# A nanobody against a Rap1a immunity protein domain

A tyrosine on a loop between helices marks this site on the Rap1a immunity protein domain-containing protein from Alphaproteobacteria. Around it lie phenylalanines, asparagines and acidic side chains. All structures and binding changes here are computed predictions, unconfirmed by measurement.

Target sequence: MKKWFVLSFAVTGLILMSAAPGNAFFELGKTLKIKCSSDPNSYDRAFCLGYISGIADTLKDGNKINDFKACIPDDVIEEQILAVVREFLKENPGNLQYTADDLVAFAFQDAFPCQ

Starting nanobody: QVQLVESGGGLVQAGGSLRLSCAASGRGSNFVIQGWFRQAPGKEREIVGAIDVLASTEYYADSVRGRVTISRDYAQNTVYLQMNSLKPEDTAVYYCAATRQYAELGPIGPDDLDYWGQGTQVTVSS

Predicted starting complex, target first:
Amino acid sequence: MKKWFVLSFAVTGLILMSAAPGNAFFELGKTLKIKCSSDPNSYDRAFCLGYISGIADTLKDGNKINDFKACIPDDVIEEQILAVVREFLKENPGNLQYTADDLVAFAFQDAFPCQ
Amino acid sequence: QVQLVESGGGLVQAGGSLRLSCAASGRGSNFVIQGWFRQAPGKEREIVGAIDVLASTEYYADSVRGRVTISRDYAQNTVYLQMNSLKPEDTAVYYCAATRQYAELGPIGPDDLDYWGQGTQVTVSS
Repeated sequence: MKKWFVLSFAVTGLILMSAAPGNAFFELGKTLKIKCSSDPNSYDRAFCLGYISGIADTLKDGNKINDFKACIPDDVIEEQILAVVREFLKENPGNLQYTADDLVAFAFQDAFPCQ
Repeated sequence: QVQLVESGGGLVQAGGSLRLSCAASGRGSNFVIQGWFRQAPGKEREIVGAIDVLASTEYYADSVRGRVTISRDYAQNTVYLQMNSLKPEDTAVYYCAATRQYAELGPIGPDDLDYWGQGTQVTVSS
């Protein structure tokens, strides 16, 4: 277990010798869409901006996410990447079941192609 | 707009191999699903295989499993279908197809694809 033992995600409520596996969980397209559409002063909007900016920074360094790459110009600002993500999630509602990191990387590849 | 262009079809003897190519071009050709369908005379169009780019998974019809491989060249925006151990029943028009979004979990059918190529004939002789 990591630094702090967290009681297992308990469906049962009994005191048992349960393995307390951490859940791997991913931000999904549908939840990211809600957060990116939230009030500009909300915690959810700040989460959205931090999330998509982290992905943009990763791609700007020449790294790939799920084999996606993008060539984001140095003068592109946070407002512009937010607009790209908001438009992509709005216009592609069929993709909201996918993980948010893959969707955002895919959207940036589409908006900022290399070549 | 978006174009899908198939190539590599032709006549081949049973037991032979063939590689089909599908080049995609035009704005909006960054697809989530890319795949191959075929239609034999008098039959319905059926999936051969597909790639889900976002899930990083490949899907193949049972009738061709183990004999075909899909691969993707991102740099050239091209999808390939390698077909081996070809049989006369593989004779069909083969279509490249793609979509930019995919809402369903389950078998990919023709109605799930928004973009289609013109098709390329594959004929497998005895």

Numbering is sequential along each chain, not an antibody scheme. That tyrosine is the target's Tyr98. Every mutation is in the nanobody, and each round is compared with the template, the best design so far.

## CDR3 and the Asn92 loop

Round 1 combines p.Gln101Glu and p.Ala103Ile. Gln101 rests against target Asn92 and Gly94, hydrogen bonding to the glycine's backbone, while Ala103 grazes Gly94 and Gln97. The variant ranks higher and becomes the template. Glu101 keeps the same contacts and Ile103 makes no steady ones. Nanobody Tyr102 trades a backbone hydrogen bond to Gln97 for packing on Gln97 and Tyr98, so the benefit may be indirect.

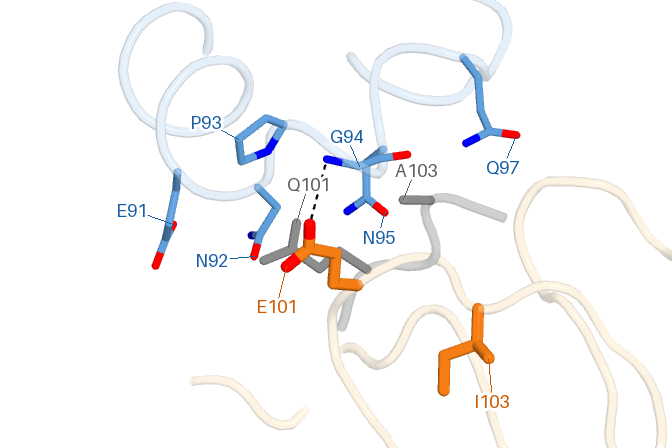
Here p.Gln101Glu and p.Ala103Ile appear by target Asn92, Gly94 and Gln97, with old side chains gray, new ones orange and target residues blue. The close-ups each come from a single predicted structure, whose polar contacts are dashed; the text counts only contacts that most of the models share.

Round 2 makes p.Gln34Thr, at a CDR1 position without steady target contact, and p.Glu101Arg, replacing the glutamate against Asn92 and Gly94. Computed binding goes up, and both mutations are kept. Arg101 touches only Asn92, but neighboring Arg100 gains a salt bridge to target Asp110 and a backbone hydrogen bond to Asn92. The backbone of nanobody Val53 also bonds to target Asn66. A positive loop plausibly suits this acidic patch, though Thr34 may contribute.

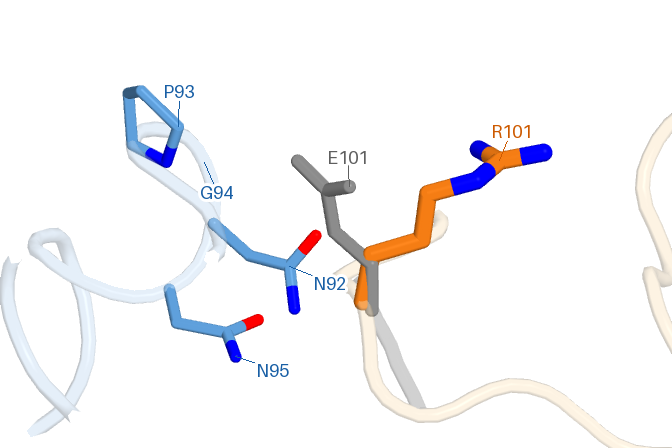
The p.Glu101Arg site beside target Asn92, Gly94 and Asn95.

## CDR1 and CDR2 on the aromatic patch

Round 3 tries p.Val32Thr and p.Ser56Asn. Val32 lies against target Tyr98 and Phe106, and Ser56 in CDR2 hydrogen bonds to Asn66. The pair is predicted to destabilize the complex greatly. Thr32 loses Tyr98, Asn56 only brushes Asn66, and the backbone of nanobody Leu54 releases Asn66. Threonine's hydroxyl may be a poor substitute for a methyl group against aromatic rings.

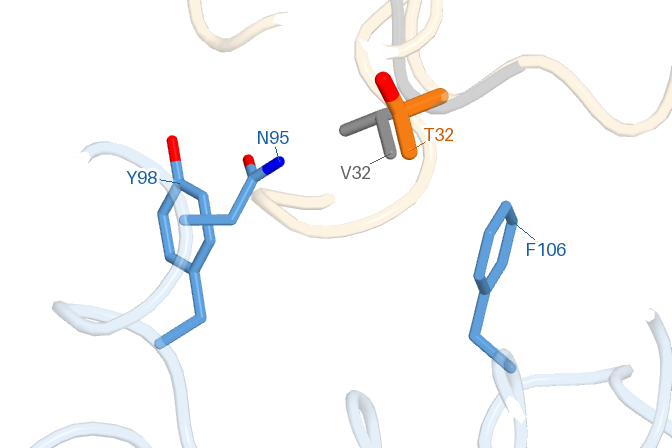
The p.Val32Thr site with target Asn95, Tyr98 and Phe106.

Round 4 pairs p.Val32Phe, on the same rings, with p.Leu54Asn. Leu54 nestles among target Phe68, Tyr98, Asp102, Leu103 and Phe106. The variant ranks far lower, with no reliable docking arrangement. Crowding at 32 or a polar amide in this largely hydrophobic pocket could be responsible.

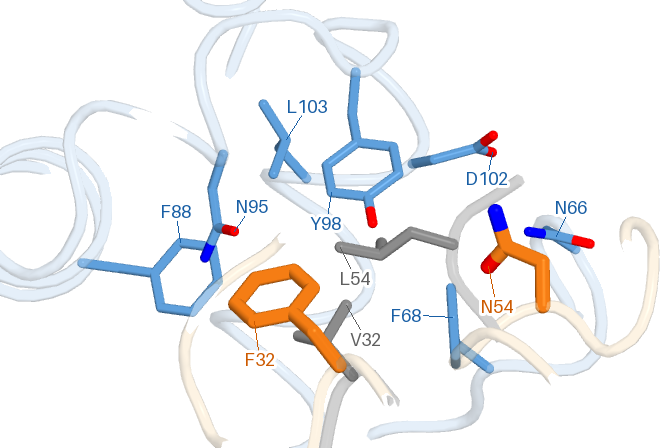
Mutations p.Leu54Asn and p.Val32Phe, overlaid on the template's pose near target Phe68, Tyr98 and Leu103.

In round 5, p.Leu54Phe changes the pocket residue and p.Tyr102Asp replaces the CDR3 ring lying over target Gly94, Gln97 and Tyr98. Computed binding drops steeply, and the nanobody's placement becomes uncertain. Phenylalanine may be too bulky, and aspartate offers little packing surface.

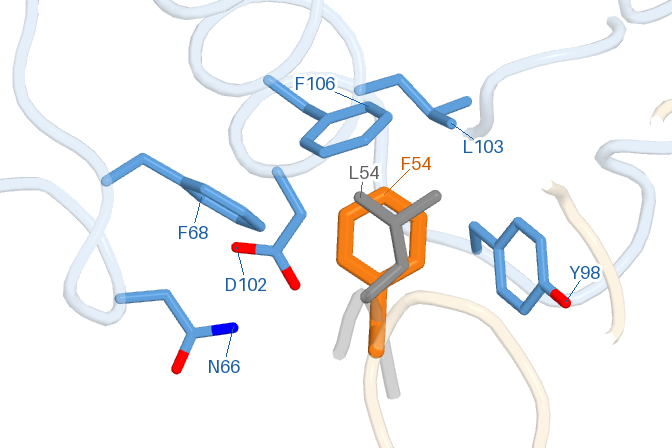
The p.Leu54Phe site among target Phe68, Tyr98, Leu103 and Phe106.

Round 6 takes p.Ser56Asn, at the Asn66 hydrogen bond, with p.Arg101Glu, at the Asn92 contact. The modelled interaction gets weaker. Asn56 again hardly reaches Asn66. Glu101 still touches Asn92, but nanobody Arg100 loses its links to Asn92 and Asp110. The drop is milder than in round 3, which suggests that Thr32 carried a cost of its own there.

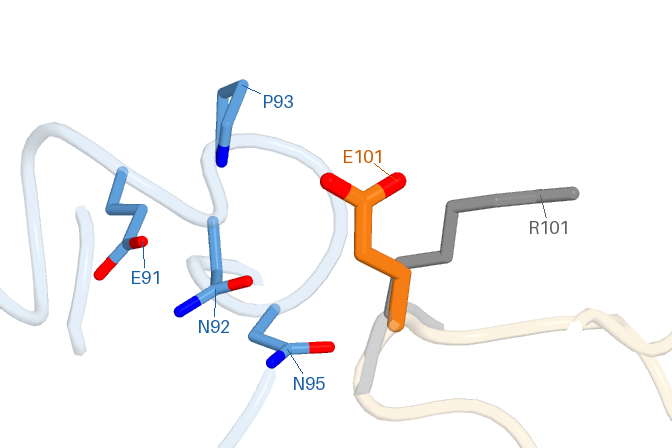
The p.Arg101Glu site next to target Glu91, Asn92 and Asn95.

Round 7 joins p.Leu54Phe in the pocket to p.Arg101Glu beside Asn92. This is predicted to impair binding severely. Phe54 reaches the same pocket residues, but nanobody positions 53, 54 and 56 lose their hydrogen bonds to Asn66. Glu101 only skims the target, and Arg100 loses a salt bridge to target Glu91. The larger ring probably pushes CDR2 out of position.

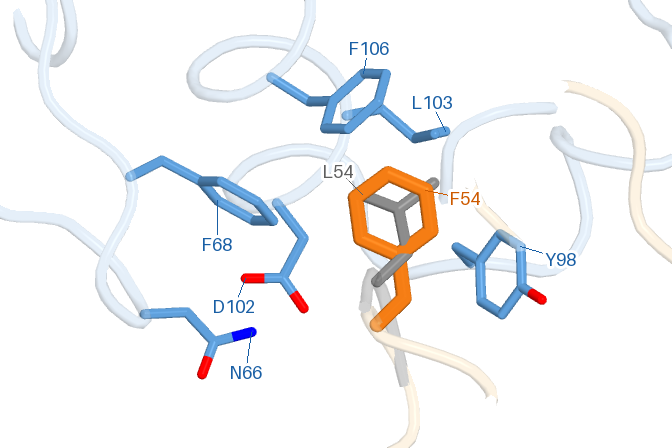
The p.Leu54Phe site with target Asn66, Phe68, Tyr98 and Phe106.

## Around Tyr98

Round 8 introduces p.Asp52Glu and p.Tyr102Gly. Asp52 in CDR2 touches and hydrogen bonds to target Tyr98, which Tyr102 also leans on. The result ranks much lower. Glu52 preserves its contacts, whereas Gly102 keeps only the backbone hydrogen bond to Asn95. Backbone bonds from nanobody Leu54 and Arg100 also disappear. Lost packing at 102 is a likely contributor.

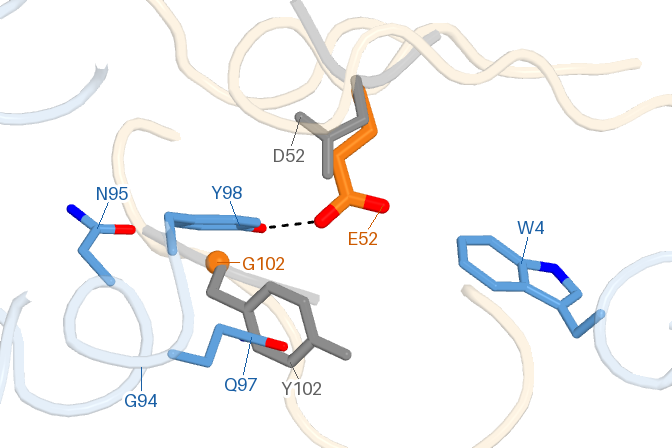
Mutations p.Tyr102Gly and p.Asp52Glu near target Gly94, Gln97 and Tyr98, with the old nanobody overlaid on the new pose.

Round 9 lengthens two side chains that meet Tyr98, through p.Val32Ile and p.Asp52Glu. The modelled interaction gets much weaker. Ile32 holds Phe106 but loses Tyr98, and Glu52 still bonds to the tyrosine. The contacts hardly explain so large a drop, though there may be little room for extra carbons here.

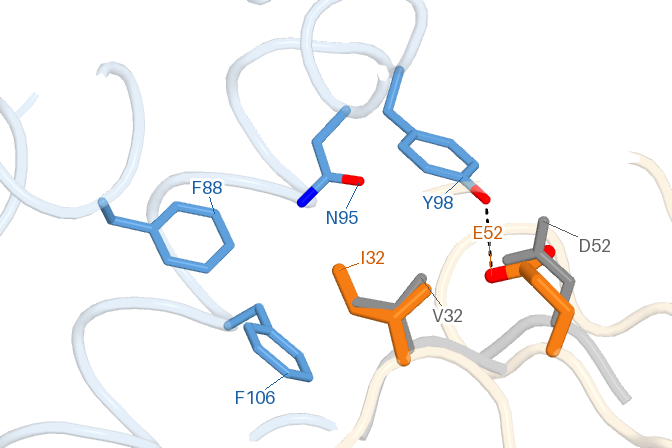
Mutations p.Val32Ile and p.Asp52Glu around target Tyr98 and Phe106.

## The pocket, Asn66 and the acidic patch

Round 10 applies p.Leu54Thr to the pocket leucine and p.Arg100Asn to the arginine that bridges target Glu91 and Asp110. Computed binding falls sharply, and no dependable pose emerges. Threonine probably underfills the pocket, while asparagine cannot form salt bridges.

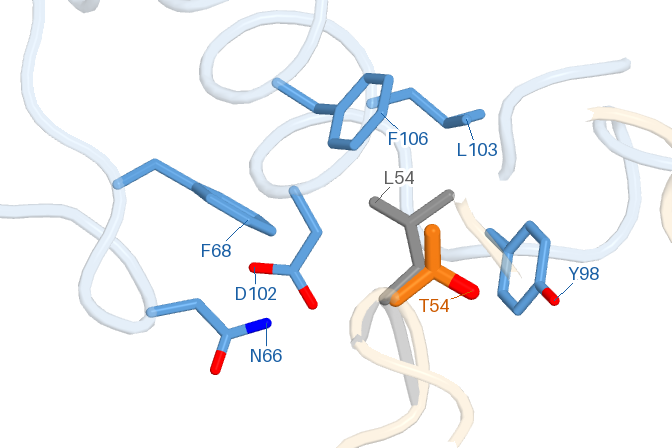
Mutation p.Leu54Thr, overlaid on the template's pose among target Phe68, Tyr98 and Leu103.

Round 11 tests p.Ser56Arg at the Asn66 hydrogen bond and p.Arg101Gln at the Asn92 contact. The design ranks lower. Gln101 keeps Asn92, and Arg56 gains a salt bridge to target Asp102. However, the CDR2 hydrogen bonds to Asn66 vanish and nanobody Leu54 slips off target Leu103. The new ion pair may not repay that disruption.

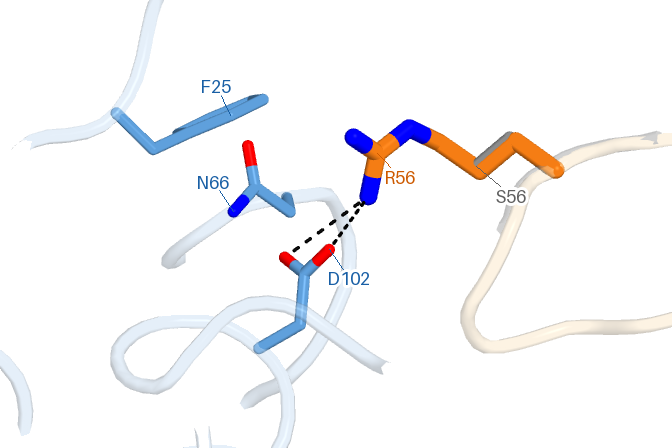
The p.Ser56Arg site beside target Asn66 and Asp102.

Round 12 brings p.Val53Ile and p.Arg100Gly. Val53 contacts target Asn66, Phe68 and Phe106, while Arg100 spans Glu91 and Asp110. The mutations are predicted to destabilize the complex substantially. Ile53 just grazes Asn66 and Phe68, and Gly100 retains only its backbone bond to Asn95. Losing the charge pairing probably matters, but both loops give up contacts.

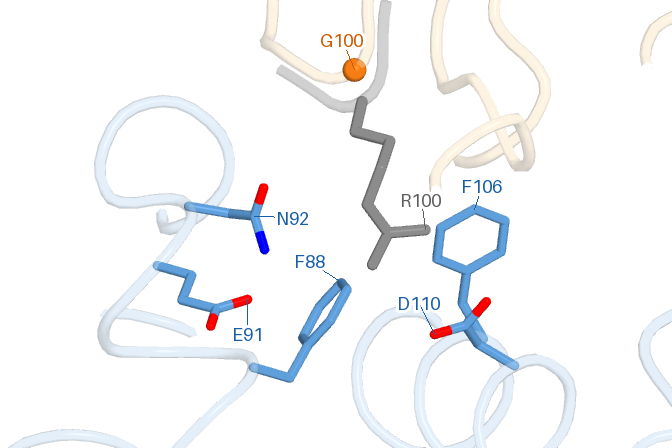
The p.Arg100Gly site with target Glu91, Asn92 and Asp110.

## The CDR1 edge and CDR3

Round 13 combines p.Phe31His, where the ring only brushes target Phe106, with p.Tyr102Phe, over Gly94, Gln97 and Tyr98. The variant ranks far lower and cannot be placed confidently. The old contacts do not explain such a large effect from modest substitutions.

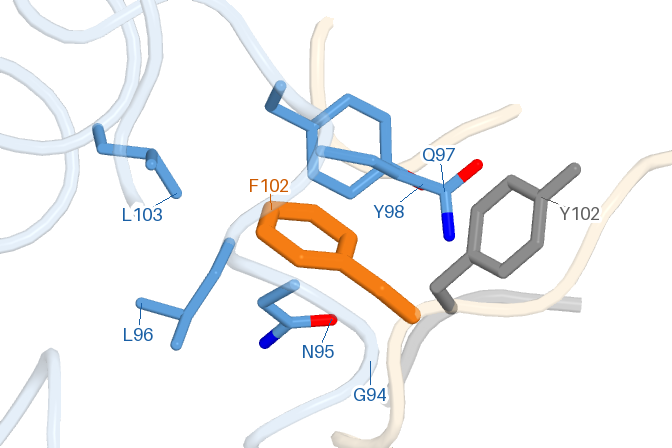
Mutation p.Tyr102Phe, overlaid on the template's pose by target Gly94, Gln97 and Tyr98.

In round 14, p.Phe31Leu alters that light Phe106 contact and p.Arg101Glu replaces the arginine against Asn92. Computed binding goes down. Leu31 still skims Phe106, and Glu101 bonds to the Gly94 backbone. As in round 6, nanobody Arg100 loses Asn92 and Asp110, suggesting that a neighboring negative charge unsettles it.

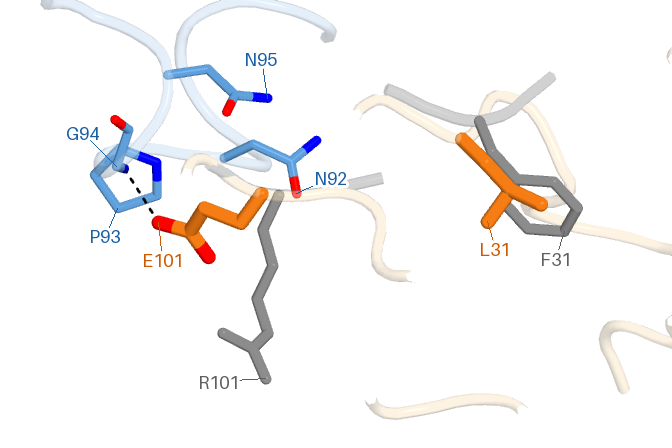
Mutations p.Arg101Glu and p.Phe31Leu, with target Asn92, Gly94 and Asn95.

Round 15 makes p.Leu54Tyr in the pocket and p.Arg100Lys between target Glu91 and Asp110. The modelled interaction is far weaker, with no trustworthy pose. Tyrosine may overfill the pocket. Lysine keeps the charge but lacks arginine's broad guanidinium group, and either mutation could be the cause.

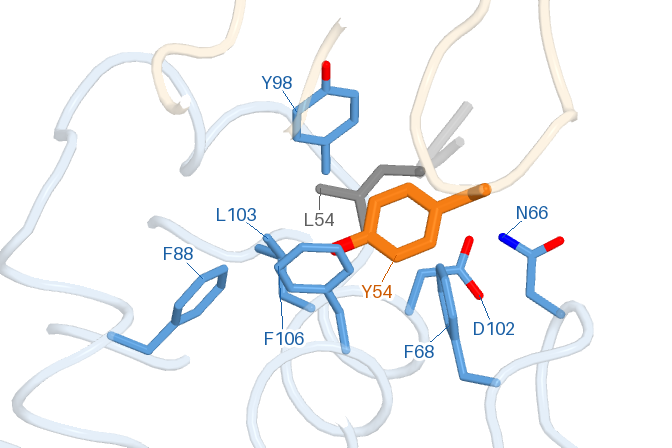
Mutation p.Leu54Tyr, overlaid on the template's pose among target Phe68, Tyr98 and Phe106.

Round 16 pairs p.Phe31Met, at the fringe of Phe106, with p.Tyr102Arg, over Gly94, Gln97 and Tyr98. This is predicted to improve binding, and it becomes the template. Met31 remains marginal. Arg102 preserves the tyrosine's contacts and adds packing against Asn95, while nanobody Asn30 gains a hydrogen bond to Asp110. Arginine's long, flexible chain may follow this loop better, though the two mutations are not separated.

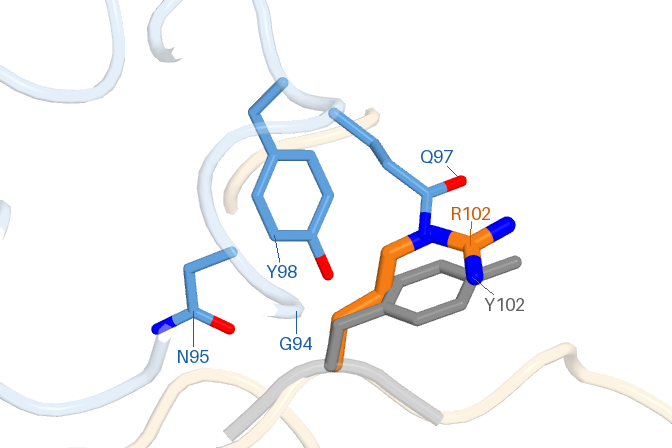
The p.Tyr102Arg site along target Gly94, Asn95, Gln97 and Tyr98.

Round 17 tries p.Asp52Gly, at the hydrogen bond to Tyr98, and p.Arg100Tyr, at the salt bridges to Glu91 and Asp110. Computed binding plunges, and the docking is unresolved. Neither replacement can reproduce the old side chain's polar interactions, which probably accounts for the loss.

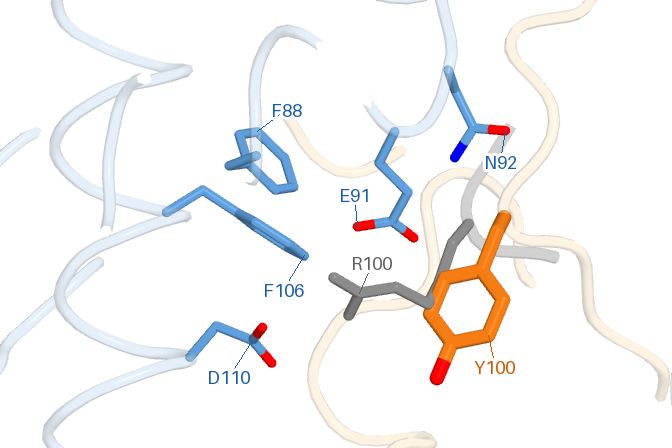
Mutation p.Arg100Tyr, overlaid on the template's pose near target Glu91, Phe106 and Asp110.

Round 18 applies p.Arg101Glu beside Asn92 and p.Arg102Tyr along the stretch from Gly94 to Tyr98. The variant ranks lower. Glu101 bonds to Gly94, Tyr102 no longer packs against Gly94 or Asn95, and nanobody Arg100 loses its backbone bond to Asn92. This fits a preference for a positive CDR3.

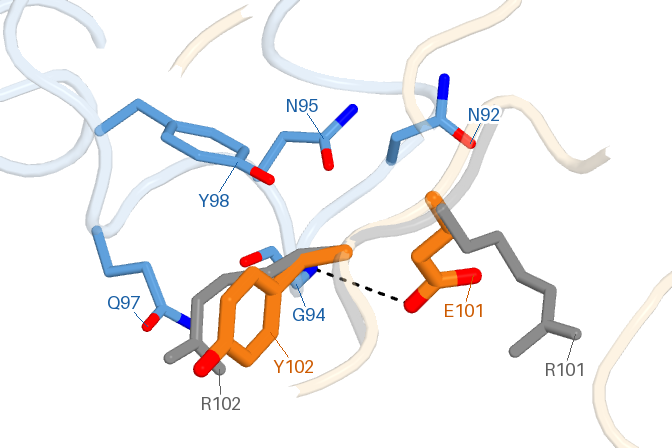
Mutations p.Arg102Tyr and p.Arg101Glu by target Asn92, Gly94, Gln97 and Tyr98.

## What the target wants

The best design comes from round 16. It carries p.Phe31Met, p.Gln34Thr, p.Gln101Arg, p.Tyr102Arg and p.Ala103Ile, ranks far higher than the start, and has a confidently predicted interface.

Final nanobody: QVQLVESGGGLVQAGGSLRLSCAASGRGSNMVITGWFRQAPGKEREIVGAIDVLASTEYYADSVRGRVTISRDYAQNTVYLQMNSLKPEDTAVYYCAATRRRIELGPIGPDDLDYWGQGTQVTVSS

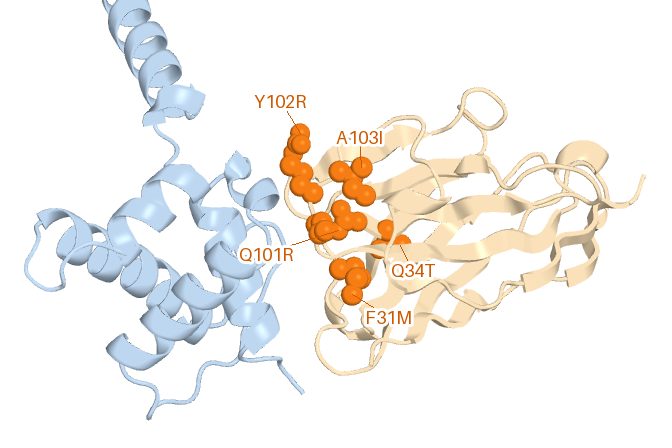
The final complex, with the target pale blue, the nanobody pale orange and mutated side chains as orange spheres.

The predictions favor a closely fitted core: nanobody Leu54 in the pocket of target Phe68, Tyr98, Leu103 and Phe106, with Val32 and Val53 against the rings. They also favor short polar partners, Asp52 for target Tyr98 and Ser56 for target Asn66. In CDR3 they favor Arg100 bridging target Glu91 and Asp110, Arg101 beside Asn92, and Arg102 lying along Gly94 to Tyr98.

Because mutations come in pairs, individual preferences remain inferences. The predictions argue against aromatic or small polar residues at nanobody position 54, resizing 32, 52 or 53, replacing Arg100, putting an acid at 101, or shortening 102 to glycine or aspartate. Above all, they disfavor gaining a new contact at the expense of the existing hold on target Asn66 or the acidic patch.